Substitutions in a nanobody against the chaperone Skp

The target is the outer membrane chaperone Skp (OmpH) from Hirschia: MSLKKLIVAFSTLFLLSPAVMQATAQTNVIVIDQAKIMTQSKAGKDVTKKLNNIAEQINKELKPSADSLQAEGQSLQTTLAPLNQNAIAQDKALVTRIQNFEKRRVELQKTQQKRAAELELTRRDAWQKFFVALEPALQAAITETSADIVIDRSSTIHTGEGVDQTDLIISKLDASTPTISVTKQSLPVPKN

The starting nanobody, numbered sequentially along its chain, is: QVQLQESGGGLVQPGGSLRLSCIASGRTSSIAIMGWFRQVPGKERTFVSGILLLLGFTYYVNSVKGRFTISRDRAKNTVYLQMNSLKPEDTAVYYCAAVDSSGKNTYWGQGTQVTVSS

This is the structural model for those sequences.
């Protein structure tokens, strides 16, 4: 091999090698839309459906008491409107009826507060289980895409095509965990 | 394989504090969830606290909420359990646990004894 051929060969390798090496230094950033994962995944839809069913069941259970109490309140308002305090105080049956109405109102309010708190605990527990299921799906998507940085879409001003990997994560979550167990949370009965 | 090593257990008086550490080694890049369980002799191992390593959400059994704090240092592959206001009922062997990204494999440490002496 002549010295001139060796010099040309080295020059050619040098010119090609630096450009290729410089092109590989990019940081890989992906964007995910956590809100979309929660609303459009099978698991997220399942949580929402089950929580809505529990909320409807609570409303059905409380409605008879709420309607009865409202009707009694309207009846008492009508009965009391023409009466002064002396007339009310002298009518023992009416005084008892008022006291019973107030007791029922307080008890319903306590029950409503208890059921609302139970629903909120149930909601929190269900979404906590959802995020437990999401974590490994997110890790798998990071590995598959070789992502260096993951940013939530709500924290971005602009995202170009090809950086959003939300549907990949939904696909992995749908395959691994299509349903979430929703366990009704109970609180002790309120005391006086 | 993932290996977990706990440290920081010991003897403490009621109302005292301890900080447990768990260092993960081996194929740590596949770990998604870490946490703590405890076991009293003759009883089953029970959940204490957990943390999602990416999302950072923390979980506690009700009996330790407000007293125990789990945290992570991802650079060191370490989770911590800060245990404050310790009670005799907290006496147990504490085990570090890890779940991989498949959700199917669970790894356990050897345990560290925590004794709250009255």
């Amino acid at each position: 091999m002549s010295l001139k051929k060796l010099i040309v060969a080295f020059s050619t390798l040098f010119l090609l090698s630096p450009a290729v090496m410089q092109a590989t230094a990019q940081t890989n950033v992906i964007v995910i839309d956590q809100a979309k994962i929660m609303t459009q995944s099978k698991a997220g839809k399942d949580v929402t459906k089950k929580l809505n069913n529990i909320a409807e069941q609570i409303n059905k259970e409380l409605k008879p008491s709420a309607d009865s109490l409202q009707a009694e309140g309207q009846s008492l308002q009508t009965t009391l409107a023409p009466l002064n305090q002396n007339a009310i105080a002298q009518d023992k049956a009416l005084v008892t009826r008022i006291q019973n109405f107030e007791k029922r109102r307080v008890e319903l309010q306590k029950t409503q507060q208890k059921r609302a708190a139970e629903l909120e605990l149930t909601r929190r527990d269900a979404w906590q289980k959802f995020f437990v299921a999401l974590e490994p799906a997110l890790q798998a998507a990071i590995t598959e895409t070789s992502a260096d940085i993951v940013i939530d879409r709500s924290s971005t001003i602009h995202t170009g095509e090809g950086v959003d990997q939300t549907d990949l994560i939904i696909s992995k979550l749908d395959a691994s965990t299509p349903t979430i167990s929703v366990t009704k949370q109970s609180l002790p009965v309120p005391k006086n | 394989q993932v290996q977990l090593q706990e440290s920081g257990g010991g003897l403490v008086q009621p109302g005292g504090s301890l900080r447990l550490s768990c260092i993960a080694s081996g194929r740590t890049s596949s770990i998604a969830i870490m946490g703590w369980f405890r076991q009293v002799p003759g009883k089953e191992r029970t959940f204490v606290s957990g943390i999602l390593l990416l999302l950072g959400f923390t979980y506690y059994v009700n009996s330790v909420k407000g007293r125990f704090t789990i945290s992570r240092d991802r650079a060191k592959n370490t989770v911590y359990l800060q245990m404050n206001s310790l009670k005799p009922e907290d006496t147990a062997v504490y085990y570090c646990a890890a779940v991989d990204s498949s959700g199917k494999n669970t790894y356990w440490g050897q345990g560290t004894q925590v004794t709250v002496s009255s």

All structures and outcomes here are computed predictions, not laboratory measurements.

1. Problem: How does S29->Y in the binder's CDR1 compare with the starting design? Solution: The substitution is predicted to be advantageous, and the mutant becomes the parent. Serine only grazes target Q139, whereas Y29 hydrogen bonds to it through the backbone. Since the ring does not make this bond, tyrosine may help indirectly by adjusting the loop.

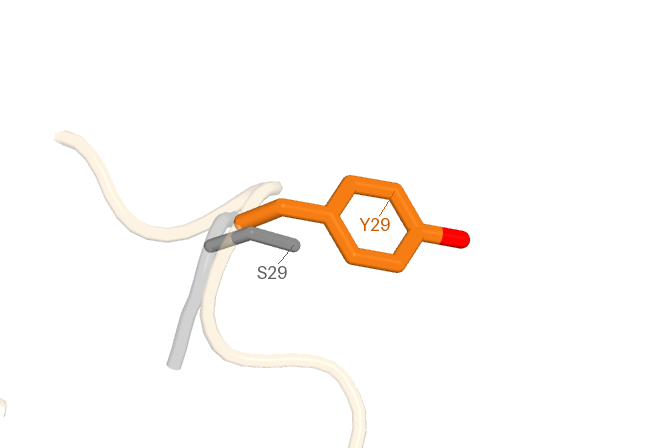
S29->Y, with no target residue near enough to draw; close-ups show the old side chain in gray, the new one in orange and target residues in blue. Dashes in these pictures mark polar contacts in a single prediction; only those that persist from model to model count as bonds in the text.

2. Problem: What does F57->Y do in the binder's CDR2? Solution: It is tolerated, with predicted binding about the same, and the parent stays. Both rings rest against target F131, and the added hydroxyl finds no partner on the target.

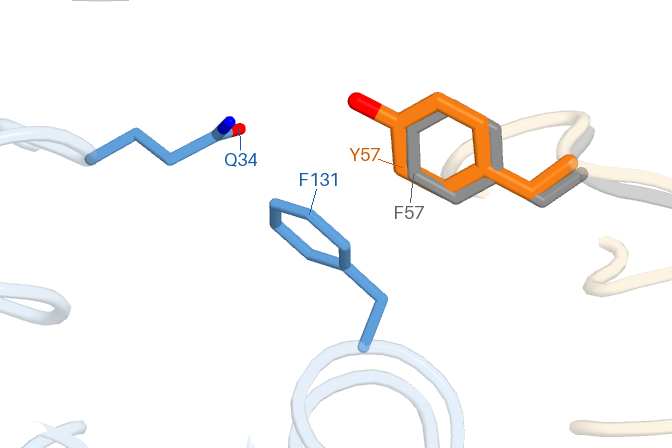
F57->Y with target Q34 and F131.

3. Problem: How does a mutant with L52->G in CDR2 and S101->E in CDR3 fare? Solution: It is a better predicted binder and becomes the parent. G52 gives up leucine's packing against target F131, V132 and E135, retaining only a slight touch on E135. The longer E101 keeps serine's contact with target Q139, reaches A140 and T143, and hydrogen bonds to T143.

Elsewhere, binder I33 settles against target V132 and P136, binder Y59 trades target Q128 for a hydrogen bond to D125, and binder L54 leaves target I142. Glycine may make room for this shift while glutamate extends the interface, but neither can be credited alone.

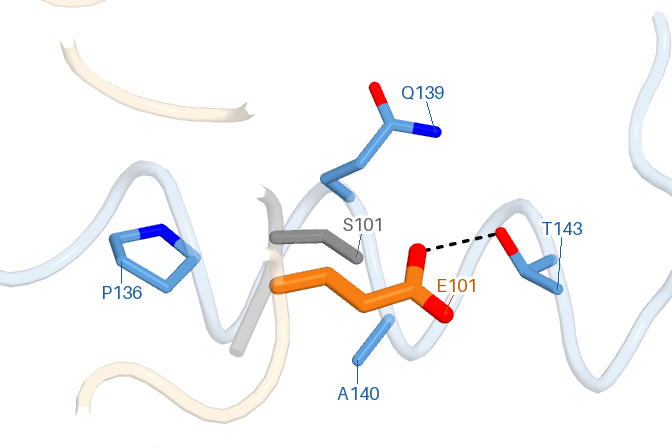
S101->E with target P136, Q139, A140 and T143.

4. Problem: What follows from combining L54->M in CDR2 with G103->F in CDR3? Solution: Predicted binding is much weaker, so the parent is kept. In the parent, L54 packs against target L138 and hydrogen bonds through its backbone to target E135, while G103 just brushes target P136. The mutant has no reliable modelled placement. A flexible methionine or a bulky ring replacing glycine could disturb the fit, and the pair does not tell us which.

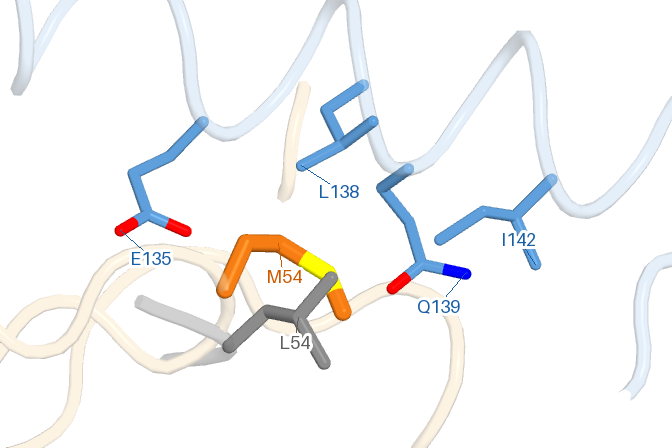
L54->M with target E135, L138, Q139 and I142.

5. Problem: What is the effect of L55->A in the binder's CDR2? Solution: It is predicted to be severely damaging and is dropped. L55 lies against target E135 and L138 and makes a backbone hydrogen bond to E135. With alanine, no dependable complex emerges. Alanine has the same backbone groups, so leucine's hydrophobic bulk probably holds this part of the loop on the helix.

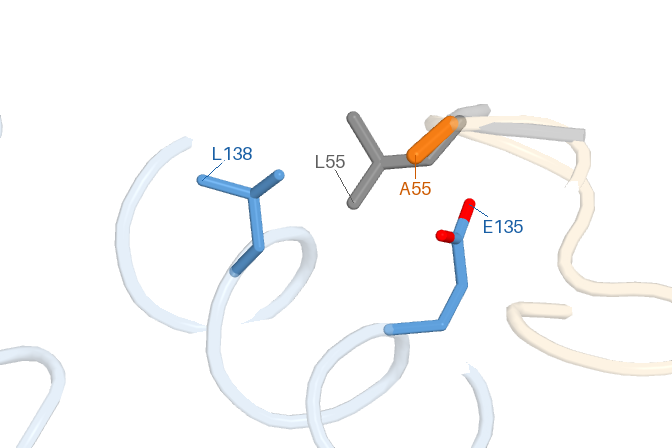
L55->A overlaid on the parent's pose, with target E135 and L138.

6. Problem: How does G103->K in the binder's CDR3 perform by itself? Solution: The mutant is a far poorer predicted binder, and the parent stands. Glycine scarcely meets target P136, while lysine packs against it and hydrogen bonds to target T177. These gains do not explain the result. The loop may need glycine's small size or backbone freedom, which would also fit the phenylalanine in mutant 4.

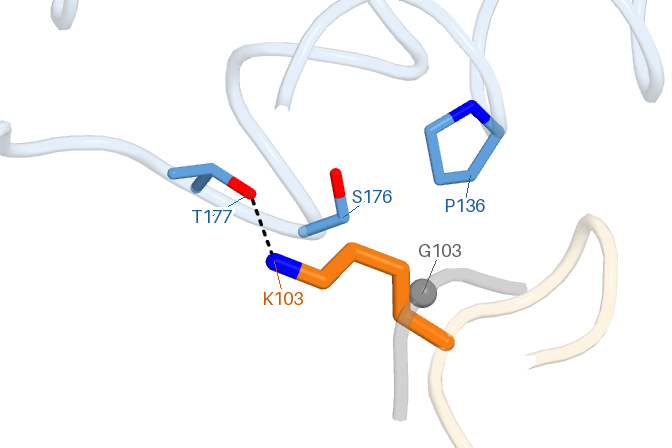
G103->K with target P136, S176 and T177.

7. Problem: What happens with A32->P in the binder's CDR1? Solution: Predicted binding is weaker, and alanine stays. Proline keeps alanine's packing against target E135 and P136 and adds Q139, but binder L53 loses its backbone hydrogen bond to E135. The rigid ring may fit awkwardly where the loop lies close to the helix.

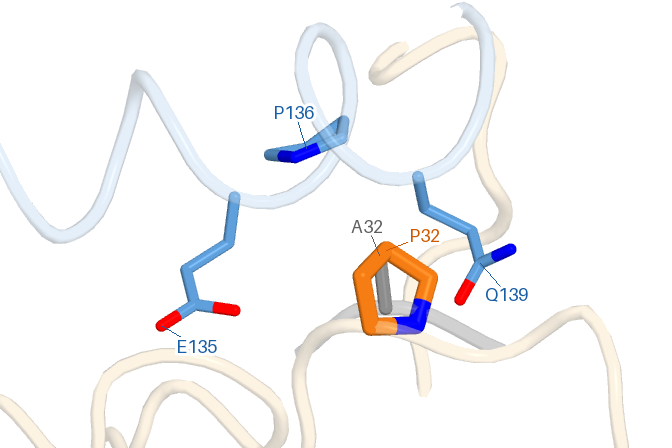
A32->P with target E135, P136 and Q139.

8. Problem: How do F57->L in CDR2 and E101->Q in CDR3 fare together? Solution: The pair is predicted to be tolerated, with no clear gain, so the parent remains. Leucine takes over the ring's packing against target F131. Glutamine still contacts target Q139 and A140 and hydrogen bonds to T143, though it no longer packs against T143. This suggests that neither a ring at 57 nor a charge at 101 is essential.

Binder A32 and T58 gain backbone hydrogen bonds to target Q139 and Q128 respectively, and binder Y59 packs against Q128. Meanwhile, A32's packing and binder L53's hydrogen bond with target E135 disappear. Losing that bond is therefore not always costly.

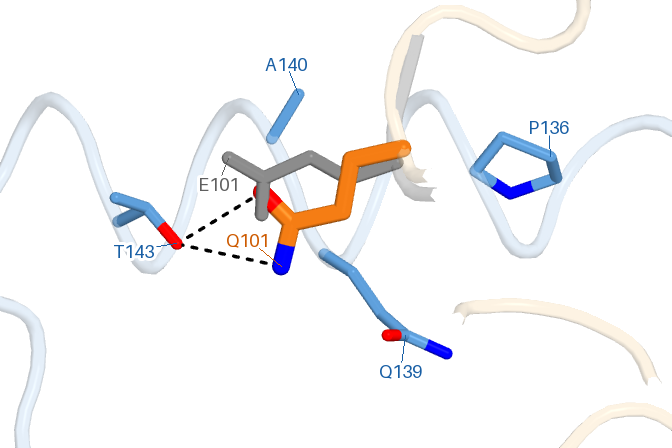
E101->Q with target P136, Q139, A140 and T143.

9. Problem: What comes of A32->H and I33->K, both in the binder's CDR1? Solution: The mutant is far inferior by the score and is set aside. In the parent, both residues sit against target E135 and P136, and I33 also covers V132. The mutant cannot be placed with confidence. Histidine may crowd the helix, and lysine may put a charge on a largely nonpolar patch, but their effects cannot be separated.

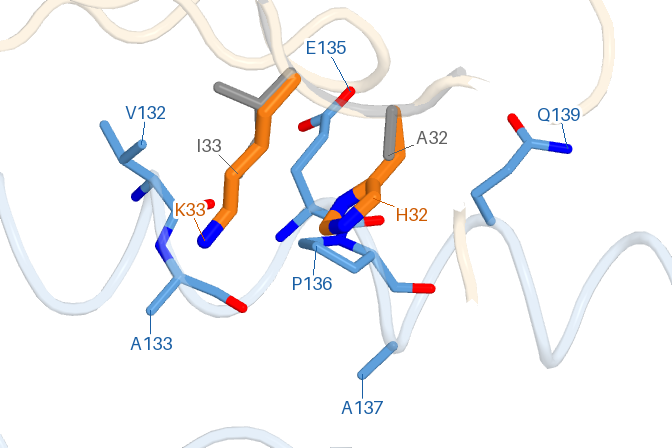
A32->H and I33->K overlaid on the parent's pose, with target V132, A133, E135, P136, A137 and Q139.

10. Problem: How does L54->F in the binder's CDR2 compare with the parent? Solution: It is a poorer predicted binder, so leucine is retained. Phenylalanine preserves the backbone bond to target E135 and the packing against L138, and also reaches I142. Binder G56 and K104 gain hydrogen bonds to target E135 and A175 respectively. However, binder L53 loses its bond to E135, and binder E101 stops packing against target T143. The site may suit leucine's shape, with the larger ring nudging the loops out of position.

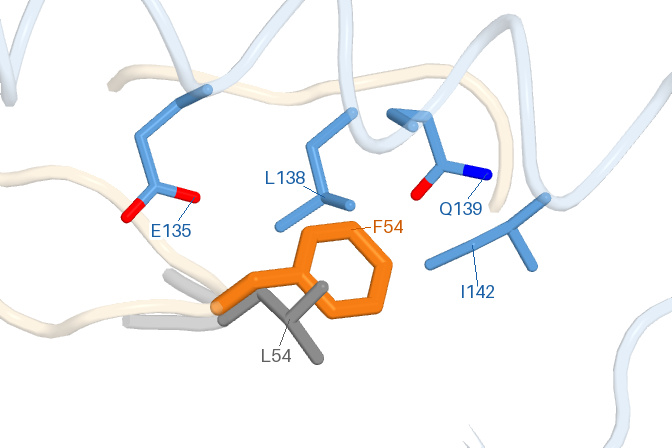
L54->F with target E135, L138, Q139 and I142.

11. Problem: What does F57->Y do in a parent that now carries G52 and E101? Solution: Predicted binding is stronger, and this mutant becomes the parent. Tyrosine packs against target F131 just as phenylalanine does, while binder framework residue N62 gains a hydrogen bond to target Q185. No hydroxyl contact explains the gain, which may reflect a small shift in pose. The same substitution is neutral in mutant 2, so its value seems to depend on the surrounding sequence.

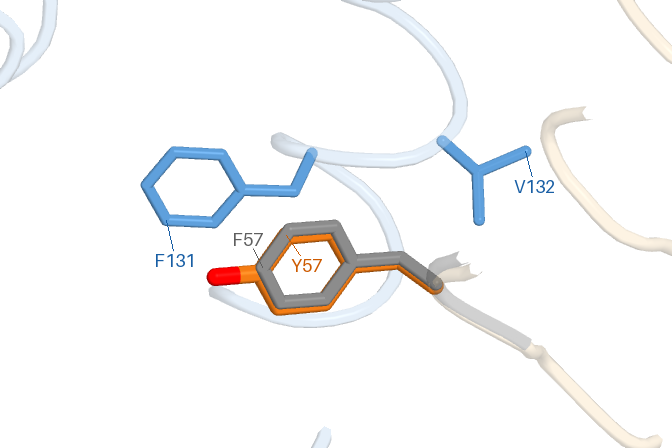
F57->Y with target F131 and V132.

12. Problem: What is the result of Y59->A in the binder's CDR2? Solution: The mutant is superior by the score and takes over as the parent. Tyrosine packs against and hydrogen bonds to target D125 and K129, whereas alanine only skims K129 and V132. Binder L55 also stops packing against target E135. These losses do not account for the improvement, though removing the ring may let the neighbouring framework sit more comfortably.

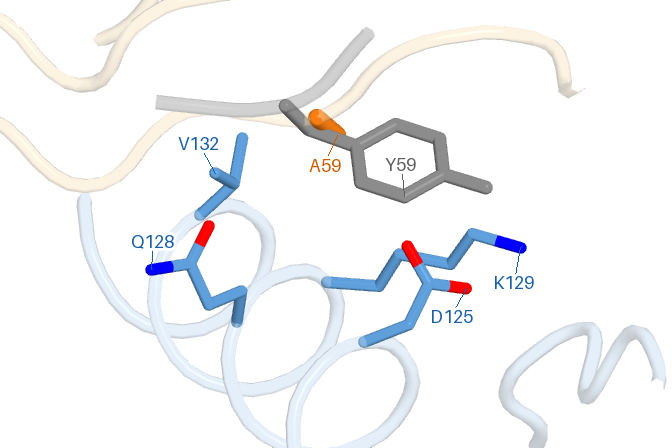
Y59->A with target D125, Q128, K129 and V132.

13. Problem: How does the binder respond to S102->V and G103->M in CDR3? Solution: The pair is predicted to be very damaging and is not kept. Serine and glycine lightly touch target P136 and S176. V102 instead packs against target T143, and M103 has no lasting target contact. Binder E101 loses its hydrogen bond to T143, and binder I33 leaves target E135, while binder L54, L55 and E101 gain some packing. The result again fits a need for glycine at 103, although valine may contribute.

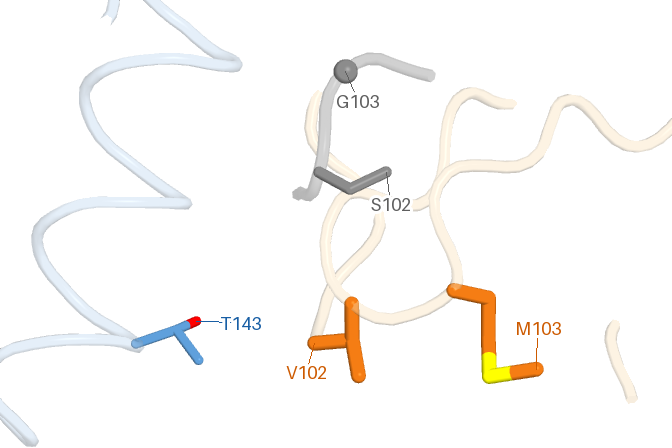
S102->V and G103->M, with the parent overlaid on the mutant's pose and target T143 drawn.

14. Problem: What does A32->D do in the binder's CDR1? Solution: Predicted binding is far weaker, and the parent is unchanged. Alanine nestles against target E135, P136 and Q139, but with aspartate no trustworthy pose is found. Repulsion from E135 is plausible. Taken with proline and histidine, the broader inference is that this tight spot has little room for more than a methyl group.

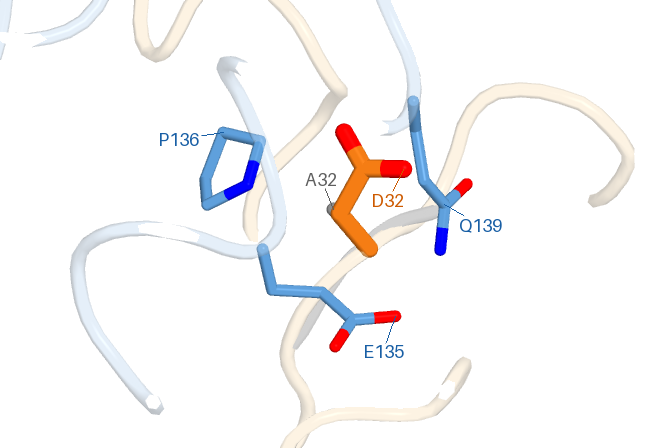
A32->D overlaid on the parent's pose, with target E135, P136 and Q139.

15. Problem: How does Y29->W in the binder's CDR1 fare? Solution: It is predicted to be tolerated but brings no clear benefit, so tyrosine stays. In this parent Y29 only grazes target Q139, as does tryptophan. Binder I31 gains a backbone hydrogen bond to Q139. The larger ring apparently finds no extra target surface to cover.

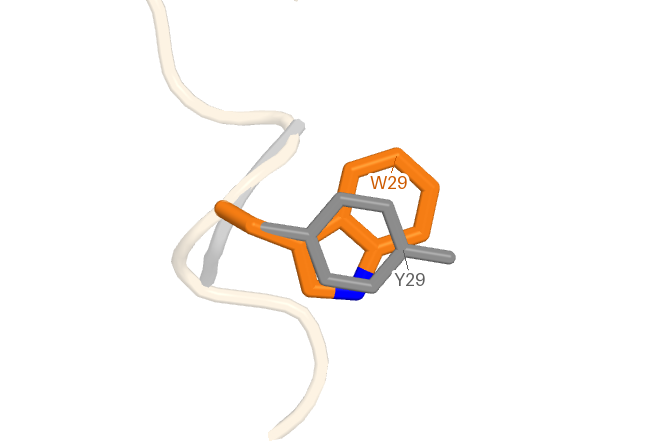
Y29->W, with no target residue near enough to draw.

The best design is mutant 12, which carries S29->Y, L52->G, F57->Y, Y59->A and S101->E. It is a far better predicted binder than the start, with a confidently modelled interface.

Its sequence is: QVQLQESGGGLVQPGGSLRLSCIASGRTYSIAIMGWFRQVPGKERTFVSGIGLLLGYTAYVNSVKGRFTISRDRAKNTVYLQMNSLKPEDTAVYYCAAVDESGKNTYWGQGTQVTVSS

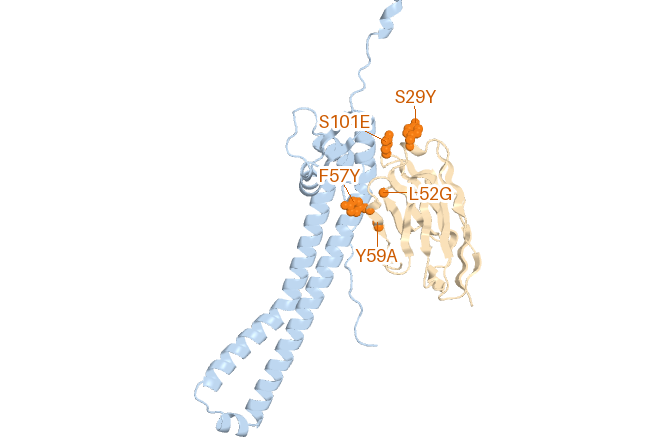
The whole final complex, with the target in pale blue, the binder in pale orange and side chains that differ from the start as orange spheres.

The predictions favor a binder that fits closely along the target helix from F131 to T143. Target E135 takes backbone hydrogen bonds from binder L53, L54 and L55, and both L54 and L55 are best kept as leucines against target L138. A small alanine at binder 32 and a hydrophobic isoleucine at 33 cover the surface around target P136.

At binder 57, they favor a side chain that packs against target F131, with tyrosine preferred in the later parent. At 101, they favor a long polar residue that hydrogen bonds to target T143, either glutamate or apparently glutamine. Binder framework residues complete the interface: N62 hydrogen bonds to target K184's backbone and to Q185, while K65 bonds to Q185 and forms a salt bridge with target D125. Alanine is favored at binder 59, tyrosine or tryptophan serves at 29, and glycine at 52 is supported only alongside E101.

The predictions argue against enlarging or charging binder position 32, putting a ring at 54, shortening L55, or replacing G103 with a large side chain. Extra contacts alone are a poor guide to stronger predicted binding on this target.